Target, a DUF4258 domain-containing protein from Halobacteriovoraceae: MRTSEHAINRFKKRIGVELSYEELTEVETLISKQECSELVKWEKGNDVSVYKVKWRELTFYAIYNTEAEKIISFKNLDEDIYIDAEKYFNEY

Starting design, a 72-residue minibinder: HLSSLSPAARRRAEREIFRASRSMLSNILLEVSSDREFEREAERGFRRLARLVPPELRPALERARRINLDLF

This is the structural model for those sequences.
Amino acid sequence: MRTSEHAINRFKKRIGVELSYEELTEVETLISKQECSELVKWEKGNDVSVYKVKWRELTFYAIYNTEAEKIISFKNLDEDIYIDAEKYFNEY
Amino acid sequence: HLSSLSPAARRRAEREIFRASRSMLSNILLEVSSDREFEREAERGFRRLARLVPPELRPALERARRINLDLF
């Protein structure tokens, strides 16, 4: 629940839409079912992964804790320079 | 100090710093109840890591701090 508050705040800040807790759960389910979501970054030995998600008419990045099965943050696709910096973590 | 680190050993250490700080922040986010608490706990965590990291790798820790805080 409290992790969800941070994620909802980031979605509002970075995507511009206010998610309900039910809507956040809906997006988390897309990731767990591997529907309308694509793993774009993964680090062996680390619980954090990045998914590109299409939900309704929106496309965005979800920062996902795999062990907890929770979205911990979001990023807009316009923030691609941060994705480039993450390649240091996934090329090996 | 560790002036004899090979390039490969240095790259491994830098990756471990990035992974450790990212894992730390993820774990903090699972525990906190507000963004203010997140900021406070993250600051504490990076101060702790800074004491454990050799001086020559502290720039890598600062880069990891900026990149990982911006990610979350």
């Amino acid at each position: 629940m409290r992790t969800s508050e941070h994620a909802i705040n980031r979605f509002k800040k970075r995507i511009g839409v206010e998610l309900s807790y039910e809507e956040l759960t809906e997006v988390e389910t897309l990731i767990s079912k591997q529907e309308c979501s694509e793993l774009v970054k993964w680090e062996k030995g680390n619980d954090v992964s990045v998914y590109k998600v299409k939900w309704r008419e929106l496309t965005f990045y979800a920062i996902y804790n795999t062990e907890a099965e929770k979205i911990i943050s979001f990023k807009n696709l316009d923030e691609d320079i941060y994705i480039d910096a993450e390649k240091y973590f996934n090329e090996y | 100090h560790l002036s004899s680190l090979s390039p490969a050993a240095r790259r491994r250490a830098e990756r471990e710093i990035f992974r450790a700080s990212r894992s730390m922040l993820s774990n903090i986010l699972l525990e906190v109840s507000s963004d203010r608490e997140f900021e406070r706990e993250a600051e504490r965590g990076f101060r702790r890591l800074a004491r454990l990291v050799p001086p020559e790798l502290r720039p890598a820790l600062e880069r990891a701090r900026r990149i990982n805080l911006d990610l979350f």

The site combined the target's helical residues His6, Arg10 and Arg14, strands bearing Val48, Ile63, Asn65, Ile72 and Lys75, and a tyrosine-rich stretch near its C-terminus. All structures and binding outcomes here came from prediction, not measurement. Each variant was made by editing the best binder so far, the current lead, and was compared with it.

The first variant was Ser23Thr, in the binder's first helix, where the serine had no lasting target contact. The edit was predicted to be affinity-neutral and was not kept. Threonine only grazed target Asp47, so its extra methyl group probably had little to pack against.

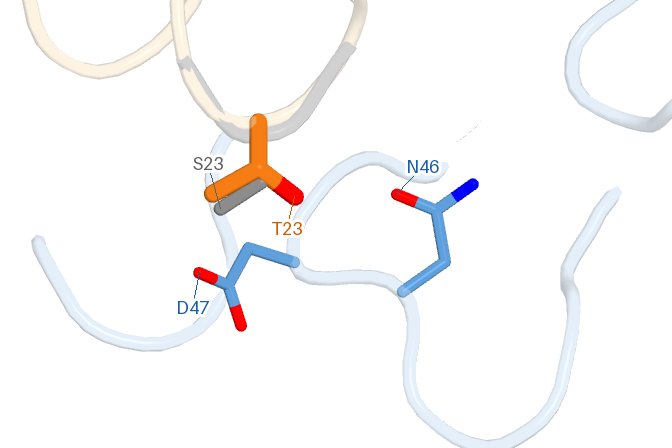
Ser23Thr near target Asn46 and Asp47, with the old side chain gray, the new one orange and target residues blue. Dashes in these pictures mark polar contacts in a single prediction; the text counts only contacts that most of the models share.

Phe18Leu replaced a first-helix ring that lay against target Phe89. With it in place, the binder matched the current lead in predicted binding, and the edit was dropped. Leucine packed on target Ala85 and Phe89, suggesting that this contact did not require an aromatic ring.

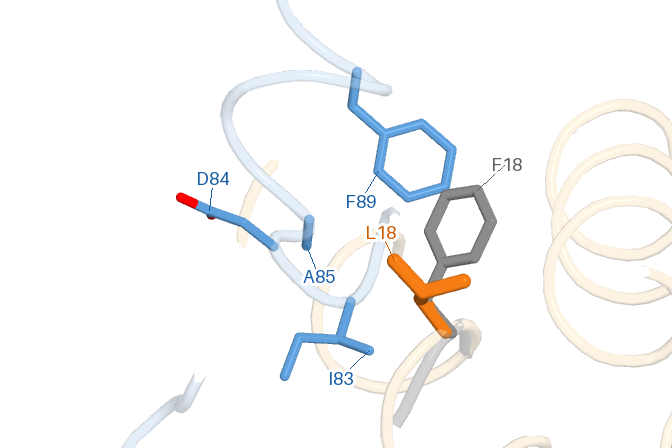
Phe18Leu with target Ile83, Asp84, Ala85 and Phe89.

Ser33Asn and Phe38Asn came together. Ser33, in the loop after the first helix, had touched target Arg2, and Phe38, in the second helix, target His6. Modelled binding was essentially unaltered, and neither edit was kept. The asparagines only brushed target Glu5 and His6, respectively. Binder Leu29 gained a backbone hydrogen bond to target Ser4, which may have offset lost packing.

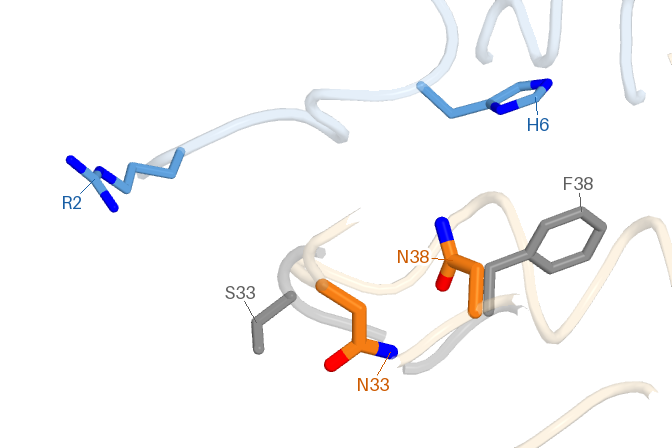
Ser33Asn and Phe38Asn with target Arg2 and His6.

Ser23His put a larger polar side chain where serine had made no regular contact. The binder was expected to bind about as before, so Ser23 stayed. Histidine hydrogen-bonded to target Asp47, but a bond at the edge of an interface competes with water and may have added little.

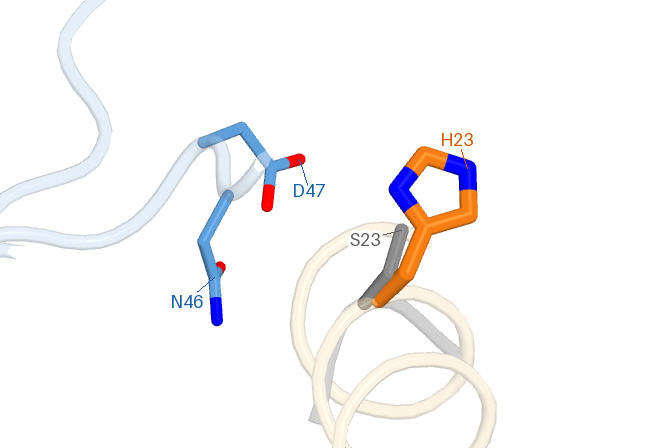
Ser23His beside target Asn46 and Asp47.

Asp35Leu was paired with Ile67Arg. Asp35, in the second helix, had formed a hydrogen bond with target His6 and a salt bridge with target Arg10, while Ile67, in the third, had no persistent partner. Predicted association was disfavored relative to the current lead, and both edits were discarded. Leu35 lost hold of the target, whereas Arg67 formed a salt bridge with target Asp80 and packed on target Tyr88. The new charge pair may not have repaid the lost one, though this variant could not separate the edits.

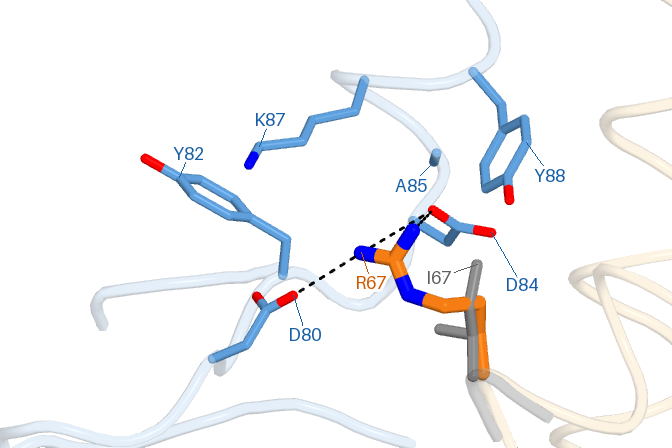
Ile67Arg among target Asp80, Tyr82, Asp84, Ala85, Lys87 and Tyr88.

Ile67Thr changed that same uncommitted isoleucine on its own. Computed binding was about the same, and the edit was not retained. Threonine rested against target Tyr88, apparently too modest a contact to matter.

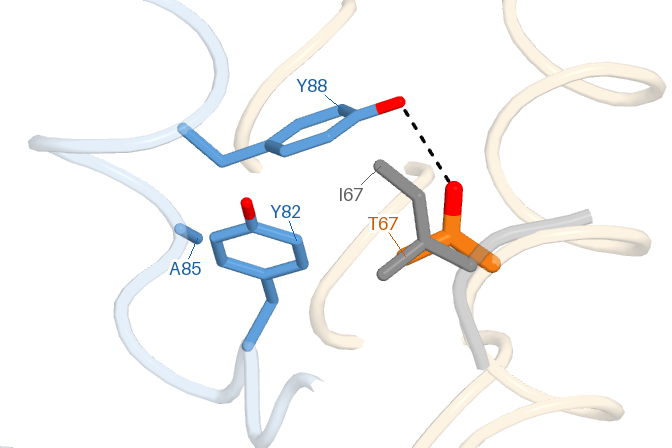
Ile67Thr with target Tyr82, Ala85 and Tyr88.

Phe18Arg and Leu29Ala both lay in the first helix. Phe18 had packed on target Phe89, and Leu29 on target His6 and Ile72, with a backbone hydrogen bond to target Thr3. The pair was predicted to enhance affinity, and this variant became the current lead. Arg18 lay against target Glu91 and hydrogen-bonded to its backbone. Ala29 stayed on target His6, with its backbone now bonded to target Ser4. The binder shifted, bringing its Leu30 onto target Ile72 and costing Asp35 its hydrogen bond to target His6. The smaller alanine may have let the helix reseat, and arginine may have suited the acidic target tail, but neither effect was isolated.

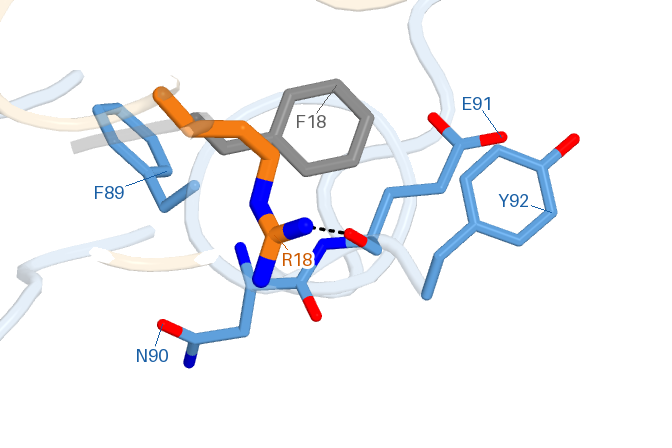
Phe18Arg beside target Phe89, Asn90, Glu91 and Tyr92.

Ser33Ala and Asp35Ala trimmed a serine that now touched target Glu5 and the aspartate paired with target Arg10. With these in place, the binder fell far below the current lead in predicted binding, and both were rejected. The pose moved, and the alanines barely reached target Glu5 and Asn9, respectively. Loss of the salt bridge was a plausible cause, although the serine edit could have contributed.

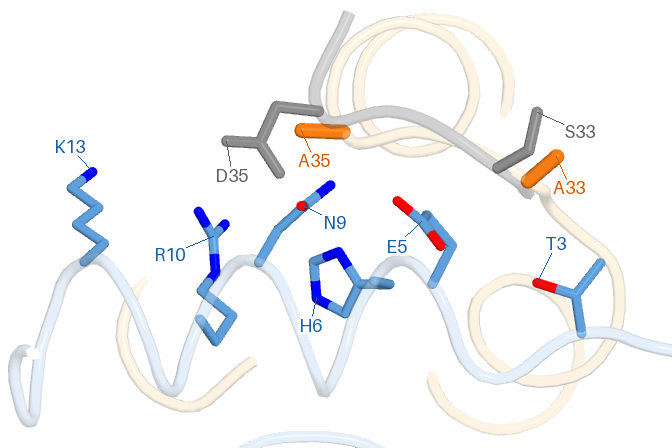
Ser33Ala and Asp35Ala with target Thr3, Glu5, His6, Asn9, Arg10 and Lys13.

Ile28Leu altered a first-helix residue with no stable target contact. Modelled binding hardly changed, and Ile28 remained. Leucine also stayed clear of the target, as might be expected when one hydrophobic isomer replaces another outside the interface.

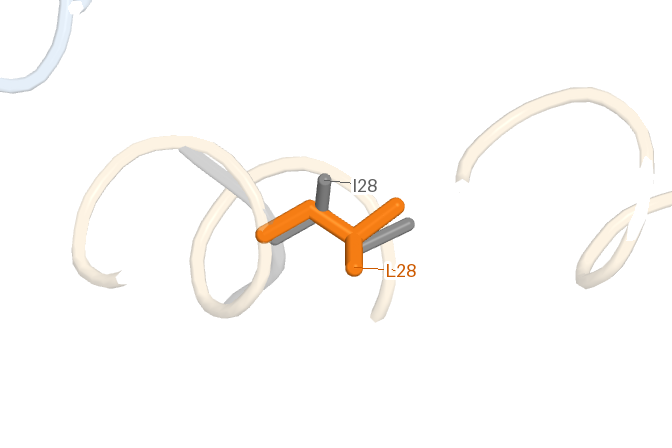
Ile28Leu, with no target residue near enough to be drawn.

Phe38Pro removed the second-helix ring that rested on target His6. The binder was expected to bind far less readily, and the edit was discarded. No reliable bound arrangement emerged. Since asparagine had been tolerated here alongside Ser33Asn, the likelier problem was proline itself, which lacks a backbone NH and can disrupt a helix.

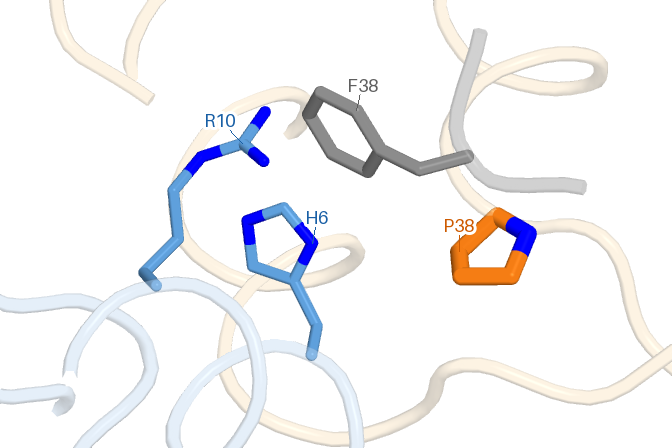
Phe38Pro laid onto the earlier design's pose, with target His6 and Arg10.

Asp35Gln, made alone, replaced the partner of target Arg10 with a longer, neutral side chain. Predicted association was strongly disfavored, so Asp35 stayed. Glutamine only skimmed target His6, Asn9 and Arg10, and the binder moved, with its Arg15 and Arg18 reaching target Glu86. Together with the leucine and alanine variants, this suggested that the position needed a negative charge and that polarity alone was not enough.

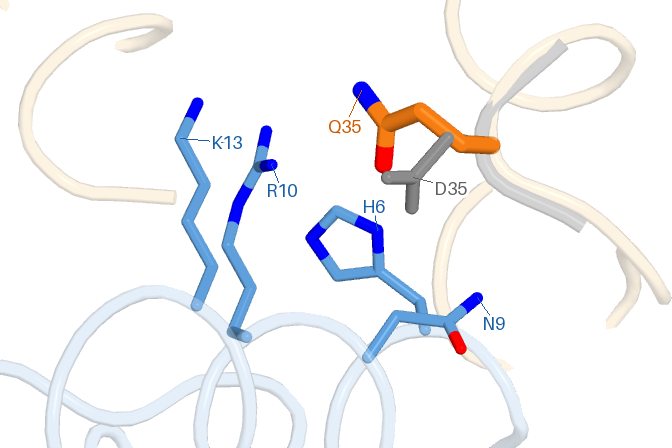
Asp35Gln facing target His6, Asn9, Arg10 and Lys13.

Ser33Phe placed a large ring at the loop position touching target Glu5. Computed binding was impaired, and the edit was dropped. Phenylalanine still packed on that glutamate, so the contacts did not explain the decline. A bulky hydrophobe may simply have fitted poorly in a loop beside a charged residue.

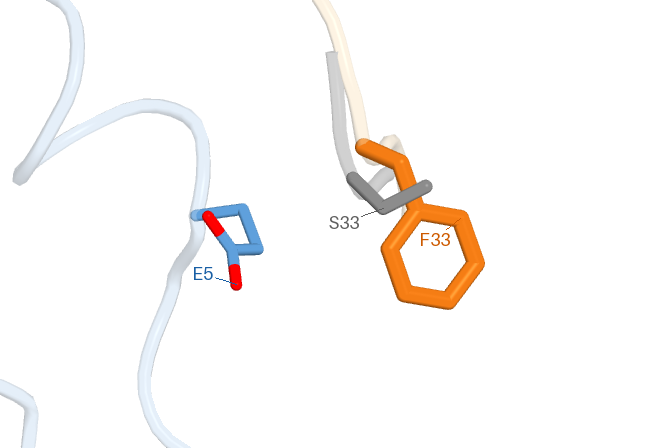
Ser33Phe against target Glu5.

Leu30Val shortened a first-helix side chain that packed on target Lys70 and Ile72. The edit was predicted to reduce affinity and was not kept. Valine touched target Asn65 and Ala68 instead, and in the shifted pose binder Ala29 lost target Ser4 and His6, while binder Ile67 left target Tyr88. Leucine's reach probably helped hold the helix in position, and valine is also a poorer helix former.

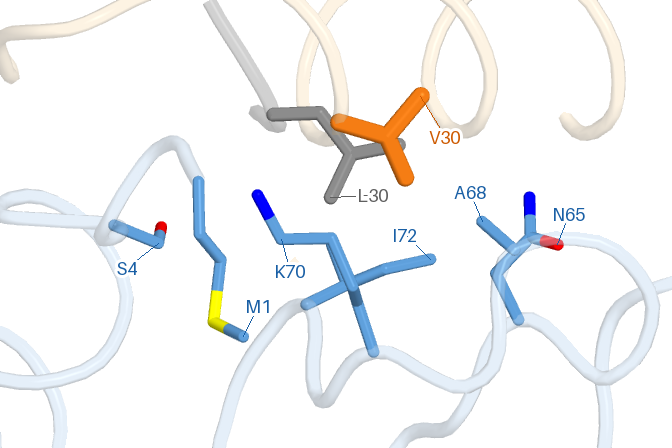
Leu30Val with target Met1, Ser4, Asn65, Ala68, Lys70 and Ile72.

Phe72Leu changed the binder's C-terminal residue, which packed on target Val48 and Ile72 and made backbone hydrogen bonds with target His6, Arg10 and Ser73. With leucine in place, the binder outperformed the current lead in predicted binding and replaced it. The hydrogen bonds persisted, and the side chain now sat on target Ile63 and Ile72. A smaller, more flexible hydrophobe seemed to fit this aliphatic patch better than a rigid ring.

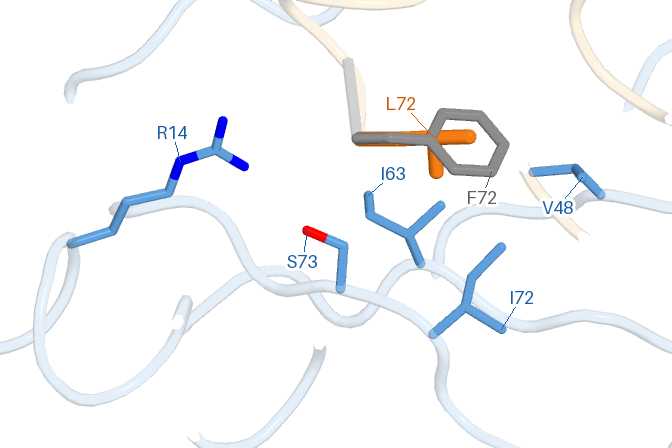
Phe72Leu among target Arg14, Val48, Ile63, Ile72 and Ser73.

Arg11Met removed a charge early in the first helix, where arginine had no consistent target partner. Modelled binding was much the same, and Arg11 was retained. Methionine found no partner either, so the position probably contributed little.

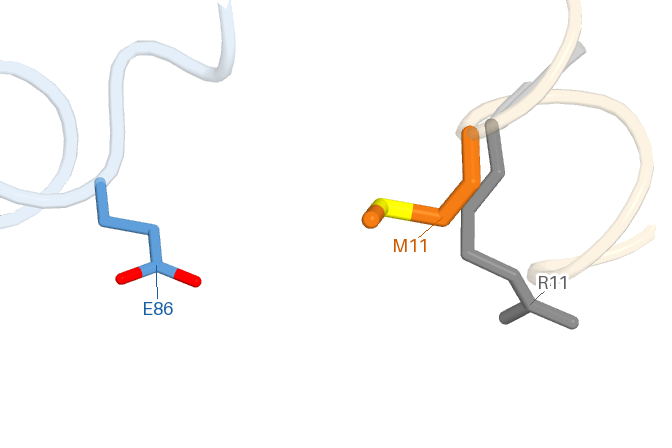
Arg11Met near target Glu86.

Arg63Lys and Ile67Val were conservative edits in the third helix. Arg63 had grazed target Phe89, and Ile67 by now packed on target Tyr82 and Ala85. The binder was expected to bind about as readily as before, and neither edit was carried forward. Lys63 packed on target Phe89, and Val67 on target Ala85, Tyr88 and Phe89, apparently trading one set of nonpolar contacts for a similar one.

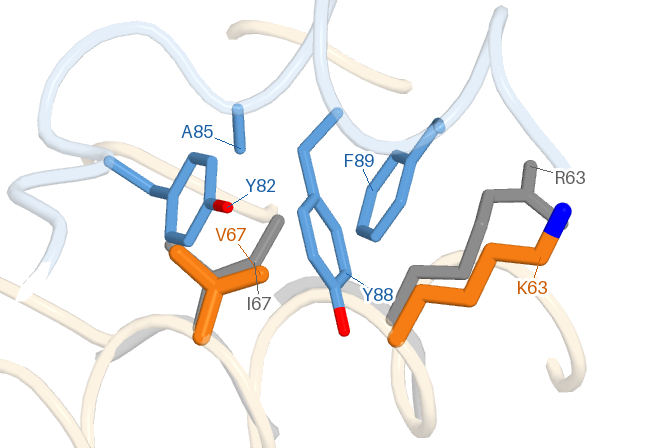
Arg63Lys and Ile67Val with target Tyr82, Ala85, Tyr88 and Phe89.

Glu31Asp came with Leu72Lys. Glu31, in the first helix, had no sustained target contact, whereas Leu72 sat on target Ile63 and Ile72 with its backbone hydrogen-bonded to the target. Predicted association was heavily disfavored relative to the current lead, and both edits were rejected. The complex could not be modelled with confidence. A positive charge on a hydrophobic patch near target Arg10 and Arg14 was the likelier cause, though Glu31Asp was never tried alone.

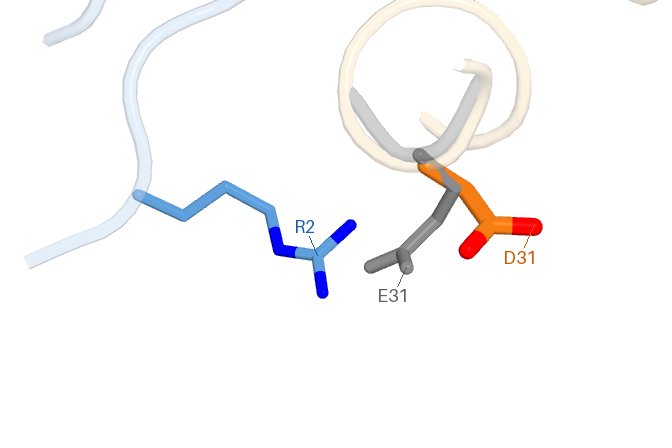
Glu31Asp laid onto the earlier design's pose, near target Arg2.

Arg22Leu and Arg63Glu replaced two arginines. Arg22, in the first helix, had formed a salt bridge with target Glu43, hydrogen-bonded to target Asn46 and the Ile83 backbone, and packed on target Val48 and Ile83. Arg63 had only brushed target Phe89. Computed binding improved, and this variant became the current lead. Leu22 kept just the contact with target Val48, and Glu63 packed on target Tyr88. With so much polar bonding lost, the contacts did not account for the gain. Leucine may have covered the valine without the cost of stripping water from a charge, but neither edit could be credited alone.

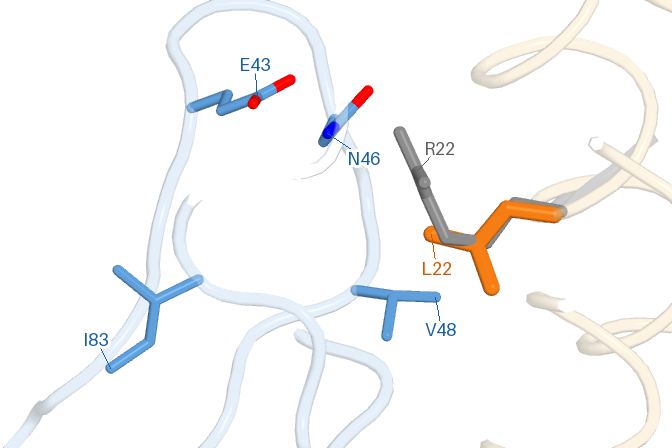
Arg22Leu with target Glu43, Asn46, Val48 and Ile83.

That variant was the best overall, carrying Phe18Arg, Arg22Leu, Leu29Ala, Arg63Glu and Phe72Leu. It was predicted to bind far better than the starting design, with a confidently modelled interface.

Final design: HLSSLSPAARRRAEREIRRASLSMLSNIALEVSSDREFEREAERGFRRLARLVPPELRPALEEARRINLDLL

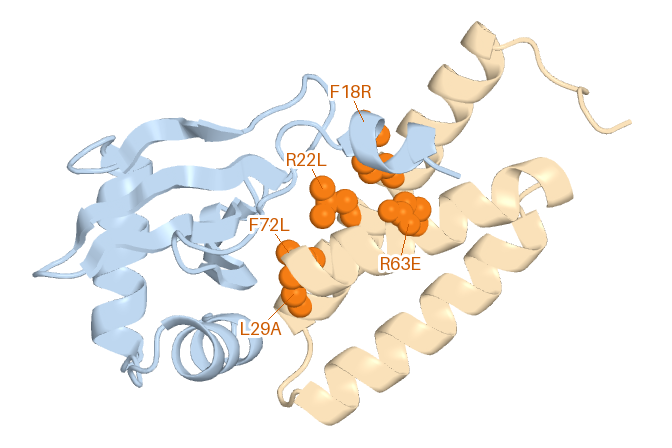
The final complex, with the target pale blue, the binder pale orange and side chains that differ from the start shown as orange spheres.

Against this target, the predictions favored an acidic side chain at binder position 35, facing target Arg10, and leucine at position 30, reaching target Lys70 and Ile72. At position 72 they favored leucine over phenylalanine on target Ile63 and Ile72, with its backbone bonded to target His6, Arg10 and Ser73. Several unedited binder residues also carried the final interface: Asp70 paired with target Lys75, Leu71 packed on target Ile63, Ile81 and Tyr82, Ser26 hydrogen-bonded to target Asn65, and Glu14 to target Tyr92.

Alanine at binder position 29 against target His6, leucine at 22 on target Val48 and glutamate at 63 on target Tyr88 were favored only as parts of paired edits, as was arginine at 18, which had no steady contact in the final model. Positions 11, 23 and 28 tolerated the changes tried, and position 67 accepted threonine or valine beside the target's aromatic residues. The predictions argued against removing the charge at 35, shortening 30 to valine, placing a bulky ring at 33, putting proline in the helix at 38 and, less certainly, introducing a positive charge at 72.